User: The target is the ribosomal RNA large subunit methyltransferase H from Bacillota, and the binder is a 76-residue miniprotein.
Target sequence: MKIRIINTEKIKDKYVKDAVQEYTKRLSAYCKIEYVETKNPAKEISDKTYVIKLNKNGEQLSSEQLAEKIEQLGVSSKSHITIFLGDDDIEADFELSISKMDIDINILLIIICEQIYRAYRIINNAPYHK
Starting binder, the first incumbent: SKYKERLLKIFLKKMRKILAKNGLTFDEDKVIKEFEKYEEKFIKEYGIDDDKFYHDILTRFLLFILRNKEDLIPLN

Predicted structure:
């Protein structure tokens, strides 16, 4: 399983930088995790990846539903997932809502990192979720 | 602990900024009491009493607030 997180904004907040580094470190035990900052997200998204775009108007998933989705993608030979954060007109296979609120992209980044980690803890029946 | 108190202050400041952008507010004392219940439940249920997971508890609580908020974050 490979997961690439694409952020269209530069992280400037040390609290956010430290959180992303910690979650990517933990996630490396479960998948090949990459974090990319770019102003040209279309160049960073290959045709053979499953694209999840964060959109407040998308579909909200429980942590159990997100874990099930990630697991099913791995089983279905769609083992490359791209998580896209930004307002760019990127074609996505799924649009995920964290919340209906307007949330700063850097806070969305922390939340999605934690939710991916939580998903893998669920998949592996490890203590962290409930 | 001084570490946890500092992180909580940073977290509450960030949450207030998000809520204000959306026309919402919160009673800090009420939210802190709810967070303490959430933290206690997390530690008891998972047996995780390690300071490195304090950031995780705060982040998960933020998501809970952002999705189930009406009682804790009324309109301003």
């Amino acid at each position: 399983m490979k997961i690439r997180i694409i952020n269209t904004e530069k992280i400037k907040d040390k609290y956010v930088k430290d959180a992303v580094q910690e979650y990517t470190k933990r996630l490396s035990a479960y998948c090949k995790i990459e974090y990319v900052e770019t102003k040209n997200p279309a160049k960073e998204i290959s045709d053979k990846t499953y694209v999840i775009k964060l959109n407040k108007n998308g579909e909200q998933l429980s942590s159990e539903q997100l874990a099930e989705k990630i697991e099913q993608l791995g089983v279905s030979s769609k083992s490359h997932i791209t998580i896209f954060l930004g307002d760019d007109d990127i074609e996505a296979d799924f649009e995920l809502s964290i919340s209906k609120m307007d949330i700063d992209i850097n806070i969305l980044l922390i939340i999605i990192c934690e939710q991916i980690y939580r998903a893998y803890r669920i998949i592996n029946n490890a203590p962290y979720h409930k | 602990s001084k570490y946890k108190e500092r992180l909580l202050k940073i977290f509450l400041k960030k949450m207030r900024k998000i809520l204000a952008k959306n026309g919402l507010t919160f009673d800090e004392d009420k939210v802190i009491k709810e967070f303490e219940k959430y933290e206690e439940k997390f530690i008891k249920e998972y047996g995780i009493d390690d300071d490195k997971f304090y950031h995780d508890i705060l982040t998960r609580f933020l998501l809970f607030i952002l999705r189930n908020k009406e009682d804790l974050i009324p309109l301003n």
Structures and outcomes here are all computed: a structure prediction model's interface score, not a laboratory assay, decides whether a replacement counts as better or worse. Trial 1 makes one replacement in the binder's helix 3, His55Arg. Would you sort it as a stronger binder, a weaker binder, or no change?

Expert: Stronger binder, by prediction, so Arg55 is carried forward. In the starting design, the binder's His55 hydrogen-bonds to the target's Tyr15 and packs against it. Arg55 gives up both contacts and lies against the target's Ala19 instead. On paper that is a loss, so the listed contacts don't explain the gain.

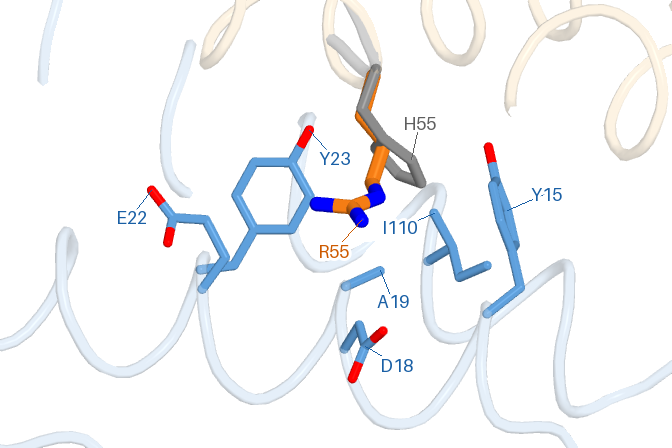
His55Arg in close-up, with the old side chain in gray, the new one in orange and target residues including Tyr15, Ala19 and Glu22 in blue. Only one of the repeated predictions is pictured each time, with dashes for its possible hydrogen bonds; a bond that most other predictions lack is treated as absent in the text.

User: Trial 2 starts from that Arg55 design and replaces an acid one position along helix 3: Asp56Asn. Is this variant a weaker or stronger partner for the target?

Expert: Apparently neither; the prediction is about level, and the incumbent keeps Asp56. That residue forms a salt bridge with the target's Arg26, hydrogen-bonds to its Tyr23 and Tyr128, and sits near the like charge of its Glu114. Asn56 still packs on both tyrosines and keeps the hydrogen bond to Tyr128, but the salt bridge is gone. Losing the charge may cost something at Arg26 and relieve something at Glu114, which would fit a draw.

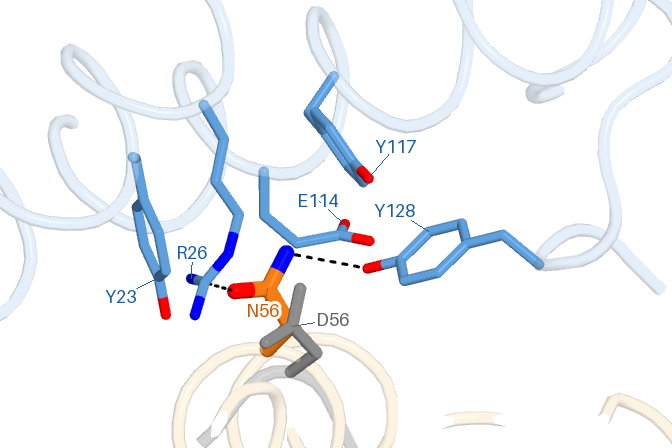
Asp56Asn beside the target's Tyr23, Arg26, Glu114 and Tyr128.

User: Trial 3 moves to the loop after helix 3, with Lys69Trp. True or false: the variant would outperform the incumbent in binding the target?

Expert: False; the two are predicted to tie, and Lys69 stays. Lysine and tryptophan both rest on the same target residue, Met101. The much larger aromatic ring finds no additional partner, which may be why it brings no advantage.

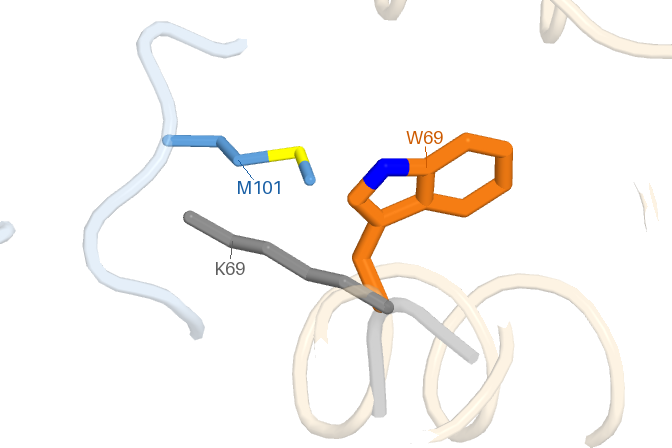
Lys69Trp next to the target's Met101.

User: Trial 4 goes to the end of helix 1 and makes the replacement Asn22His. Stronger binder, weaker binder, or no change?

Expert: Weaker binder, according to the model, so Asn22 remains. Asn22 packs on the target's Met101 and Asp102, and its side chain hydrogen-bonds to the backbone of Asp102. His22 is modelled with all of those contacts intact. Elsewhere, the binder's Arg60 exchanges its salt bridge with the target's Glu114 for simple packing, a small shift. The contacts offer no clear reason for the drop.

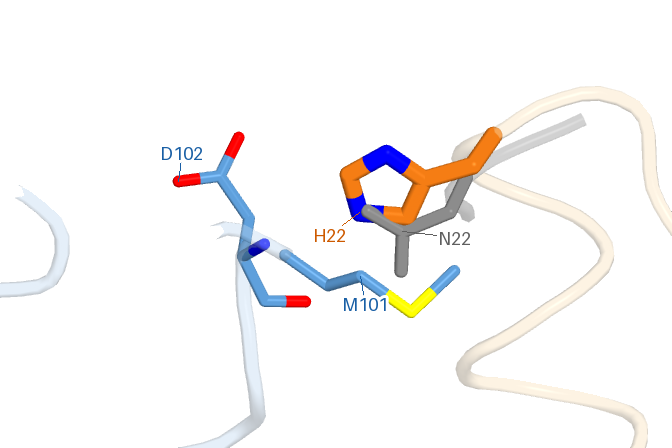
Asn22His near the target's Met101 and Asp102.

User: Trial 5 stays close by, in the loop that follows helix 1: Leu24Gly. Does this make a weaker or a stronger partner?

Expert: Weaker, it appears, and by a large margin; the incumbent stands. Leu24 packs on the target's Met101. With Gly24 the model no longer places the binder confidently, so there are no new contacts to compare. Glycine has no side chain to offer Met101, and it also makes a loop more flexible; either could contribute.

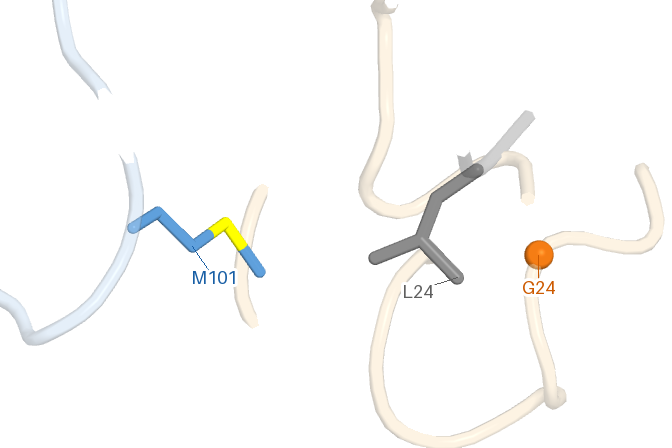
Leu24Gly by the target's Met101, with the variant laid onto the earlier design's pose.

User: Trial 6 combines three replacements, Phe42Val/Phe53Leu/Leu66Val, the first in helix 2 and the others in helix 3. True or false: this variant would outperform the incumbent?

Expert: False; it is predicted to underperform, and none of the three is kept. In the incumbent, Phe42 packs on the target's Tyr128, while Phe53 packs on Arg26 and Tyr128. Val42 and Leu53 hold no steady contact with the target. Val66 does better, keeping its backbone hydrogen bond to Ser99 and packing on Ser99, Met101 and Ile103. The two lost aromatic contacts are the likelier source of the decline, though the trial cannot separate the three.

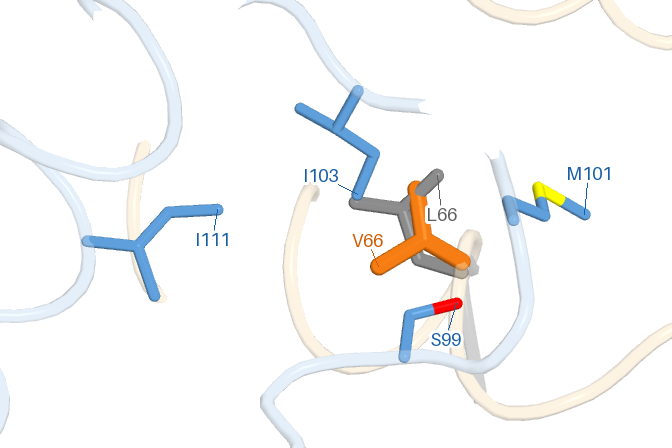
Leu66Val, one of the three replacements, near the target's Ser99, Met101 and Ile103.

User: Trial 7 is another triple, with one replacement in each helix: Lys14Gln/Tyr46Asp/Leu66Lys. Into which bin does it go: stronger, weaker, or unchanged?

Expert: Weaker binder, and the predicted fall is large; the incumbent is unchanged. There, Lys14 pairs with the target's Asp13 and packs on Tyr15. Tyr46 packs on Tyr128, His129 and Lys130 and hydrogen-bonds to the backbone of Lys130. Leu66 packs on Ile103. The variant gets no reliable placement, so its own contacts can't be read. Trading a greasy leucine and an aromatic tyrosine for charged residues plausibly hurts, but the blame can't be divided.

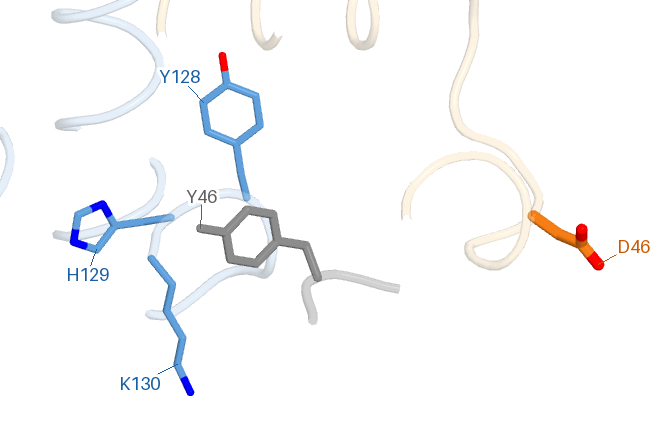
Tyr46Asp, one of the three replacements, near the target's Tyr128, His129 and Lys130, with the variant laid onto the earlier design's pose.

User: Trial 8 tests a single position in helix 3, Arg60Met. Is the variant a weaker or stronger partner for the target?

Expert: Weaker, the model suggests, and Arg60 stays. Arg60 forms a salt bridge with the target's Glu114, packs on Arg118 and Tyr128, and hydrogen-bonds to the backbone of Tyr128. Met60 packs on Glu114 and Arg118 but has no charge for the salt bridge, and the contacts with Tyr128 disappear. Those losses seem to outweigh any relief from removing a positive charge close to Arg118.

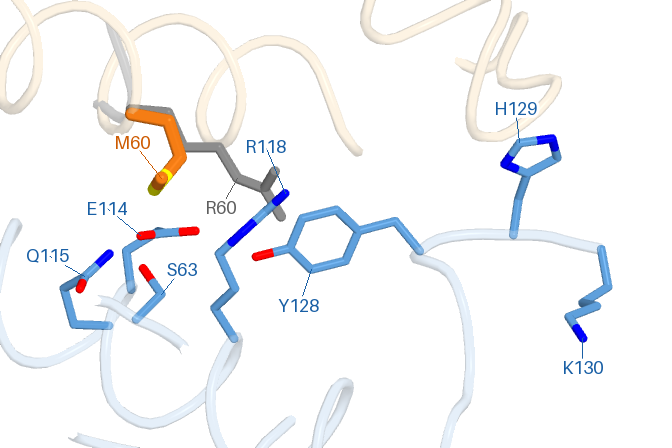
Arg60Met among the target's Glu114, Arg118 and Tyr128.

User: Trial 9 returns to position 66 in helix 3, this time alone: Leu66Arg. True or false: it would outperform the incumbent?

Expert: False; it is expected to do far worse, and Leu66 is retained. Leu66 packs on the target's Ile103, and its backbone hydrogen-bonds to Ser99. With Arg66 the model loses any confident arrangement of the complex. Since this is the only replacement, the damage belongs to it. A long, charged side chain probably suits poorly a place where leucine meets isoleucine.

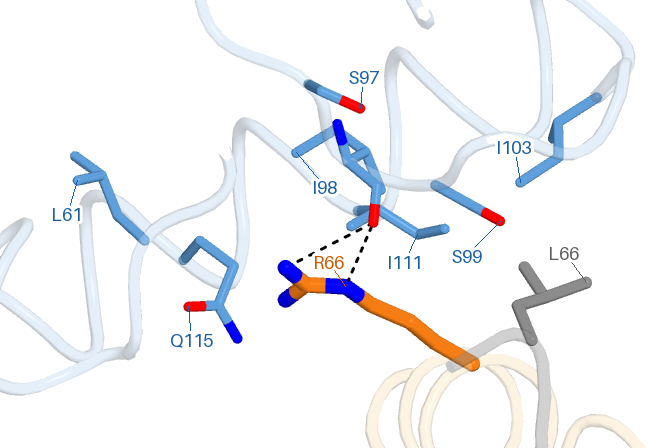
Leu66Arg among the target's Ser99, Ile103 and Ile111.

User: Trial 10 makes three replacements, Leu7Phe in helix 1 with Leu62Ile and Arg67Leu in helix 3. Stronger binder, weaker binder, or no change?

Expert: Weaker binder, again by a wide predicted margin, so nothing is carried forward. In the incumbent, Leu7 packs on the target's Tyr15 and Leu62 on its Ile111. Arg67 packs on Gln60 and hydrogen-bonds to the backbone of Leu61 and Ile98. The variant's placement is too uncertain to interpret. Leu67 cannot make arginine's side-chain hydrogen bonds, which is one plausible cost, but Leu7Phe and Leu62Ile may share the blame.

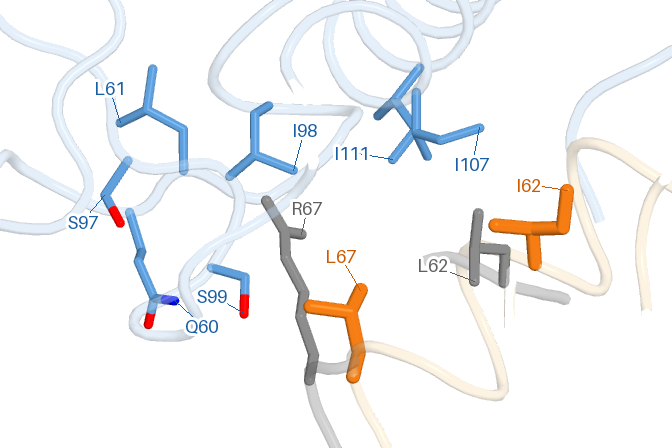
Arg67Leu and Leu62Ile near the target's Gln60, Leu61, Ile98 and Ile111.

User: Trial 11 revisits position 55, where arginine now sits, with Arg55Pro. Weaker or stronger?

Expert: Apparently neither; the model scores them about equal, and Arg55 keeps its place. Arg55 packs on the target's Ala19, whereas Pro55 only grazes Tyr15. So little contact is at stake that a tie is unsurprising. It also suggests that arginine's charge is not essential here.

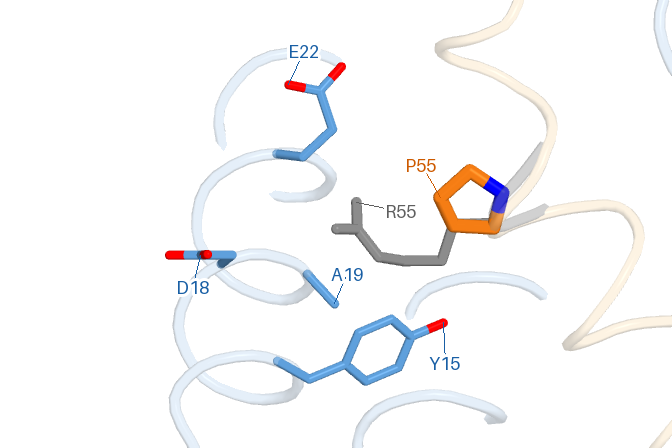
Arg55Pro near the target's Tyr15, Asp18 and Ala19.

User: Trial 12 takes on Tyr46Trp in helix 2 together with Phe53Asp and Arg55Lys in helix 3. True or false: this variant would outperform the incumbent?

Expert: False; it is predicted to fall far short, and the incumbent stays. Tyr46 loses its packing on the target's Tyr128, His129 and Lys130 along with its hydrogen bond to the backbone of Lys130; Trp46 packs on Arg118 instead. Phe53 packs on Arg26 and Tyr128, while Asp53 holds nothing steadily. Lys55 makes only passing contacts. Placing a small acid where an aromatic ring packed is a likely cost, but the Tyr46 change may matter as much.

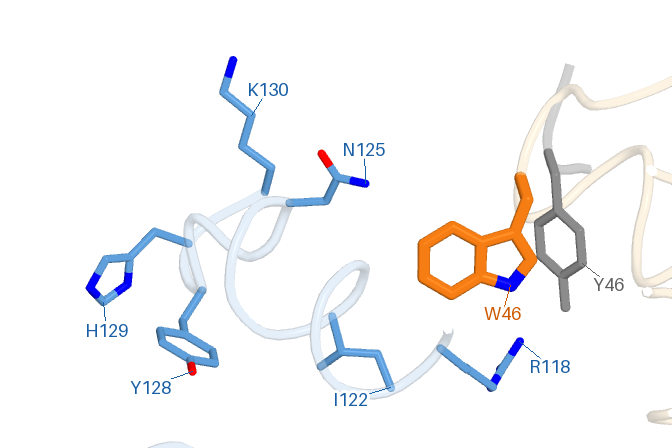
Tyr46Trp, one of the three replacements, near the target's Arg118, Tyr128, His129 and Lys130.

User: Trial 13 tries position 55 on its own again, with Arg55Thr. Which bin: stronger, weaker, or no change?

Expert: No change, as far as the prediction can tell, so Arg55 remains. Thr55 trades packing on the target's Ala19 for fleeting contacts with Ala19, Tyr23 and Ile110. Around it, the binder's Lys14 loses its salt bridge with Asp13, while Phe11 gains packing on Tyr15 and Lys52 on Glu22. These gains and losses may roughly cancel.

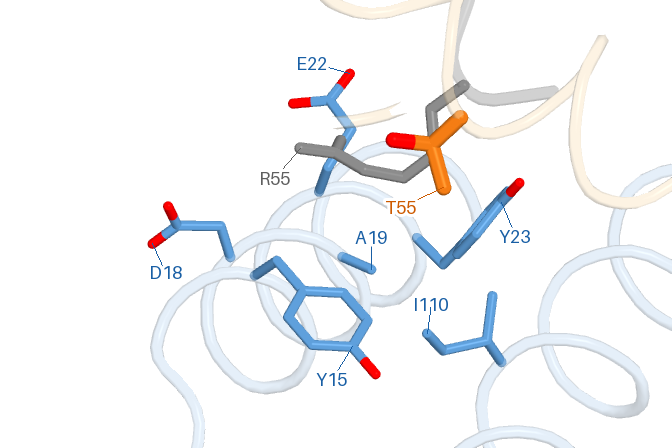
Arg55Thr near the target's Ala19, Tyr23 and Ile110.

User: Trial 14 joins Leu7Glu in helix 1 to Arg55Asn and Leu63Asn in helix 3. Is this a weaker or stronger partner?

Expert: Weaker, it appears, and heavily so; all three replacements are dropped. In the incumbent, Leu7 packs on the target's Tyr15, Arg55 on Ala19 and Leu63 on Gln115. The model reaches no dependable pose for the variant. Two greasy side chains become polar or charged at once, which probably weakens the packing. Which replacement does most harm is unresolved.

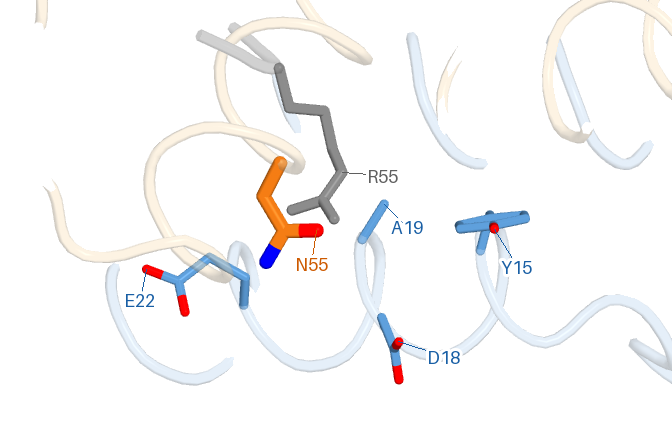
Arg55Asn, one of the three replacements, near the target's Tyr15, Asp18 and Ala19.

User: Trial 15 combines Leu66Ile in helix 3 with Ile73Leu and Leu75Pro in the tail that follows. True or false: it would outperform the incumbent?

Expert: True; it is predicted to outperform it, and all three replacements join the incumbent. Leu66 packs on the target's Ile103 and has a backbone hydrogen bond to Ser99. Ile66 packs on Met101 instead, without that bond. Ile73 makes no steady contact and Leu73 just brushes Met101; position 75 has no steady contact before or after. Ile66 stays hydrophobic, in keeping with its neighbors, but the contacts don't account for the gain, and it can't be assigned to any one replacement.

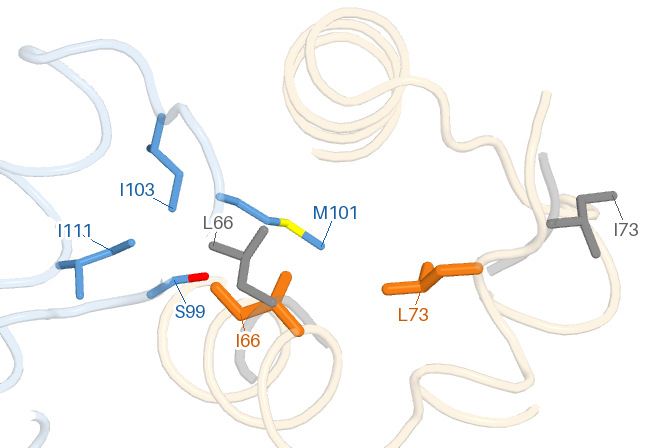
Leu66Ile and Ile73Leu near the target's Ser99, Met101 and Ile103.

User: Trial 16 builds on that new incumbent with a slight trim in the loop before helix 3: Ile48Val. Stronger binder, weaker binder, or no change?

Expert: No change is predicted, and Ile48 stays. Ile48 barely reaches the target's Pro127, and Val48 has no steady contact. The binder's Tyr46 loses its hydrogen bonds to the backbone of His129 and Lys130, while Arg60 gains one to the backbone of His129. That partial compensation may explain the tie.

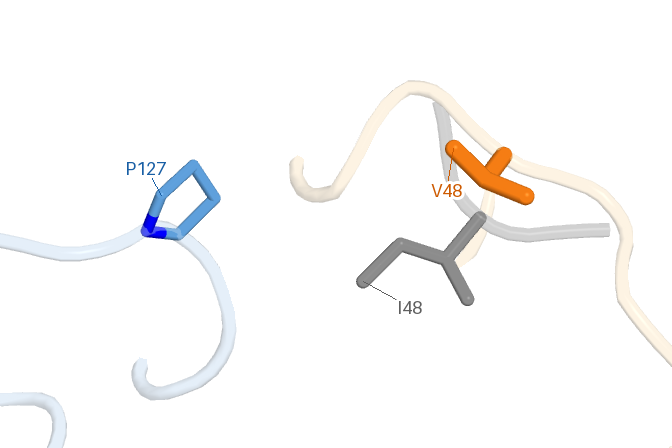
Ile48Val near the target's Pro127.

User: Trial 17 changes three helix 3 residues together: Asp56Asn/Thr59Ile/Arg60Gln. Does the target get a weaker or a stronger partner?

Expert: Weaker, and by a lot, in the model's estimate; the incumbent holds. Asn56 keeps packing on the target's Tyr23 but loses the salt bridge with Arg26 and both hydrogen bonds. Ile59 still packs on Ile110 and Ile111, though no longer on Glu114. Gln60 hydrogen-bonds to Glu114 but gives up arginine's contacts with Tyr128. In helix 1, Leu7, Ile10 and Lys14 all lose their packing on Tyr15. Two charges vanish together, a plausible cause, though Thr59Ile could contribute.

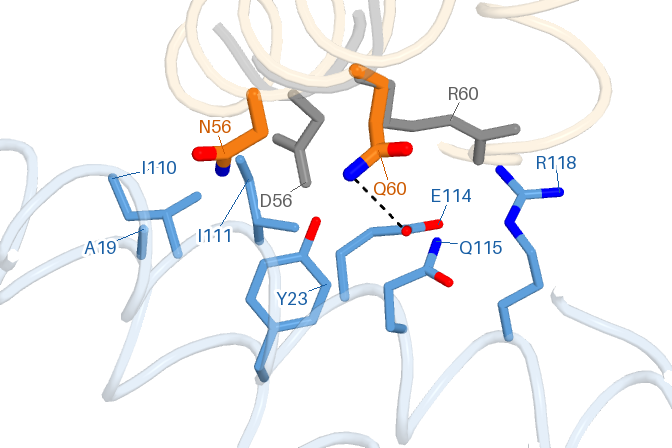
Asp56Asn and Arg60Gln near the target's Tyr23, Glu114 and Arg118, with the old binder laid onto the new pose.

User: Trial 18 keeps two of those replacements but swaps the third for one in helix 2: Lys44Ala/Asp56Asn/Arg60Gln. True or false: this variant would outperform the incumbent?

Expert: False; it is predicted to underperform badly, and the incumbent is kept. Position 44 has no steady target contact before or after. Asn56 again loses the salt bridge with Arg26, though it hydrogen-bonds to Tyr23, and Gln60 retains only its packing on Glu114. The whole binder shifts, and Phe42 loses its packing on Tyr128. Because Asp56Asn alone came out level, suspicion falls on Arg60Gln or on the pair together, but no trial isolates either.

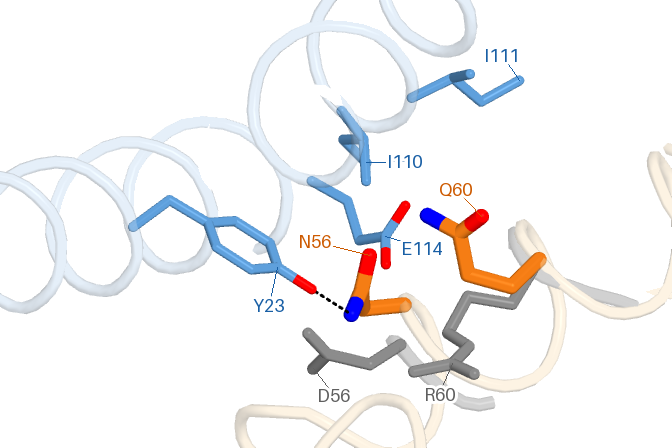
Asp56Asn and Arg60Gln near the target's Tyr23, Ile110 and Glu114, with the old binder laid onto the new pose.

User: Trial 19 places Phe42Met in helix 2, Asp56Trp in helix 3 and Leu73Trp in the tail. How would you sort it: stronger, weaker, or unchanged?

Expert: Weaker binder, with another large predicted drop, so the incumbent survives. Met42 loses phenylalanine's packing on the target's Tyr128. Trp56 packs on Tyr23, Arg26 and Tyr128 and hydrogen-bonds to Tyr128, but cannot form the salt bridge with Arg26. Trp73 has no steady contact. The binder's Tyr46 also loses its packing on Tyr128. The lost aromatic contacts and the lost charge are both plausible causes, and they can't be separated.

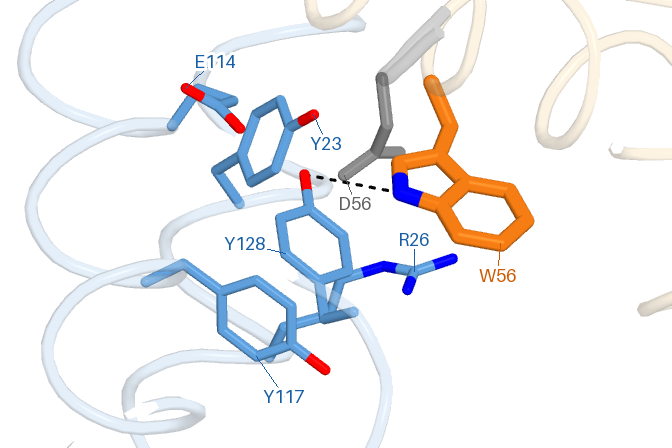
Asp56Trp, one of the three replacements, near the target's Tyr23, Arg26, Glu114 and Tyr128.

User: Which design is best overall, then?

Expert: The incumbent from trial 15, which differs from the start by His55Arg, Leu66Ile, Ile73Leu and Leu75Pro. It is predicted to be a far better binder than the starting design, with a confidently modelled interface.
Final binder: SKYKERLLKIFLKKMRKILAKNGLTFDEDKVIKEFEKYEEKFIKEYGIDDDKFYRDILTRFLLFIIRNKEDLLPPN

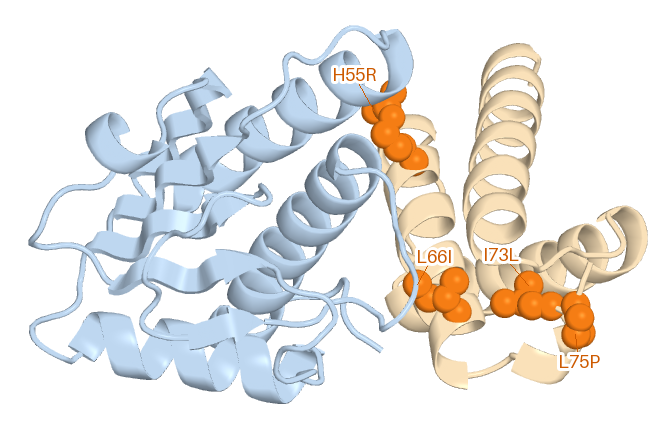
The whole final complex, with the target in pale blue, the binder in pale orange and the side chains that differ from the start as orange spheres.

User: What does this target want from a binder?

Expert: The predictions favor a hydrophobic side chain at binder position 66, facing the target's Met101 and Ile103. Arginine there is ruinous by itself, and lysine appears in a failed triple. Isoleucine belongs to a winning triple, though its own share is unknown. Leu24, against Met101, should not become glycine. Asn22, beside Met101 and Asp102, is better than histidine, for reasons the contacts don't show.

Near the target's Glu114 and Tyr128, position 60 favors arginine, which offers both charge and hydrogen bonding. Methionine alone is worse, and glutamine appears only in failed combinations. Asp56 suits Arg26 and Tyr23, yet asparagine alone ties with it, so the charge looks helpful at most, not indispensable.

Aromatic residues at 42, 46 and 53 cover the target's Tyr128 and its surroundings. Every combination that disturbs them is predicted to be worse, so keeping them is sensible, although none was replaced alone. The same caution applies to Leu7 and Lys14 near Tyr15, and to Leu63 and Arg67 along helix 3.

Position 55 is more forgiving. Arginine beats histidine, but proline and threonine match arginine. Positions 48 and 69 also tolerate the single replacements tried. Above all, the predictions warn against putting charge into greasy contacts, and against assuming that a longer list of contacts means a better binder.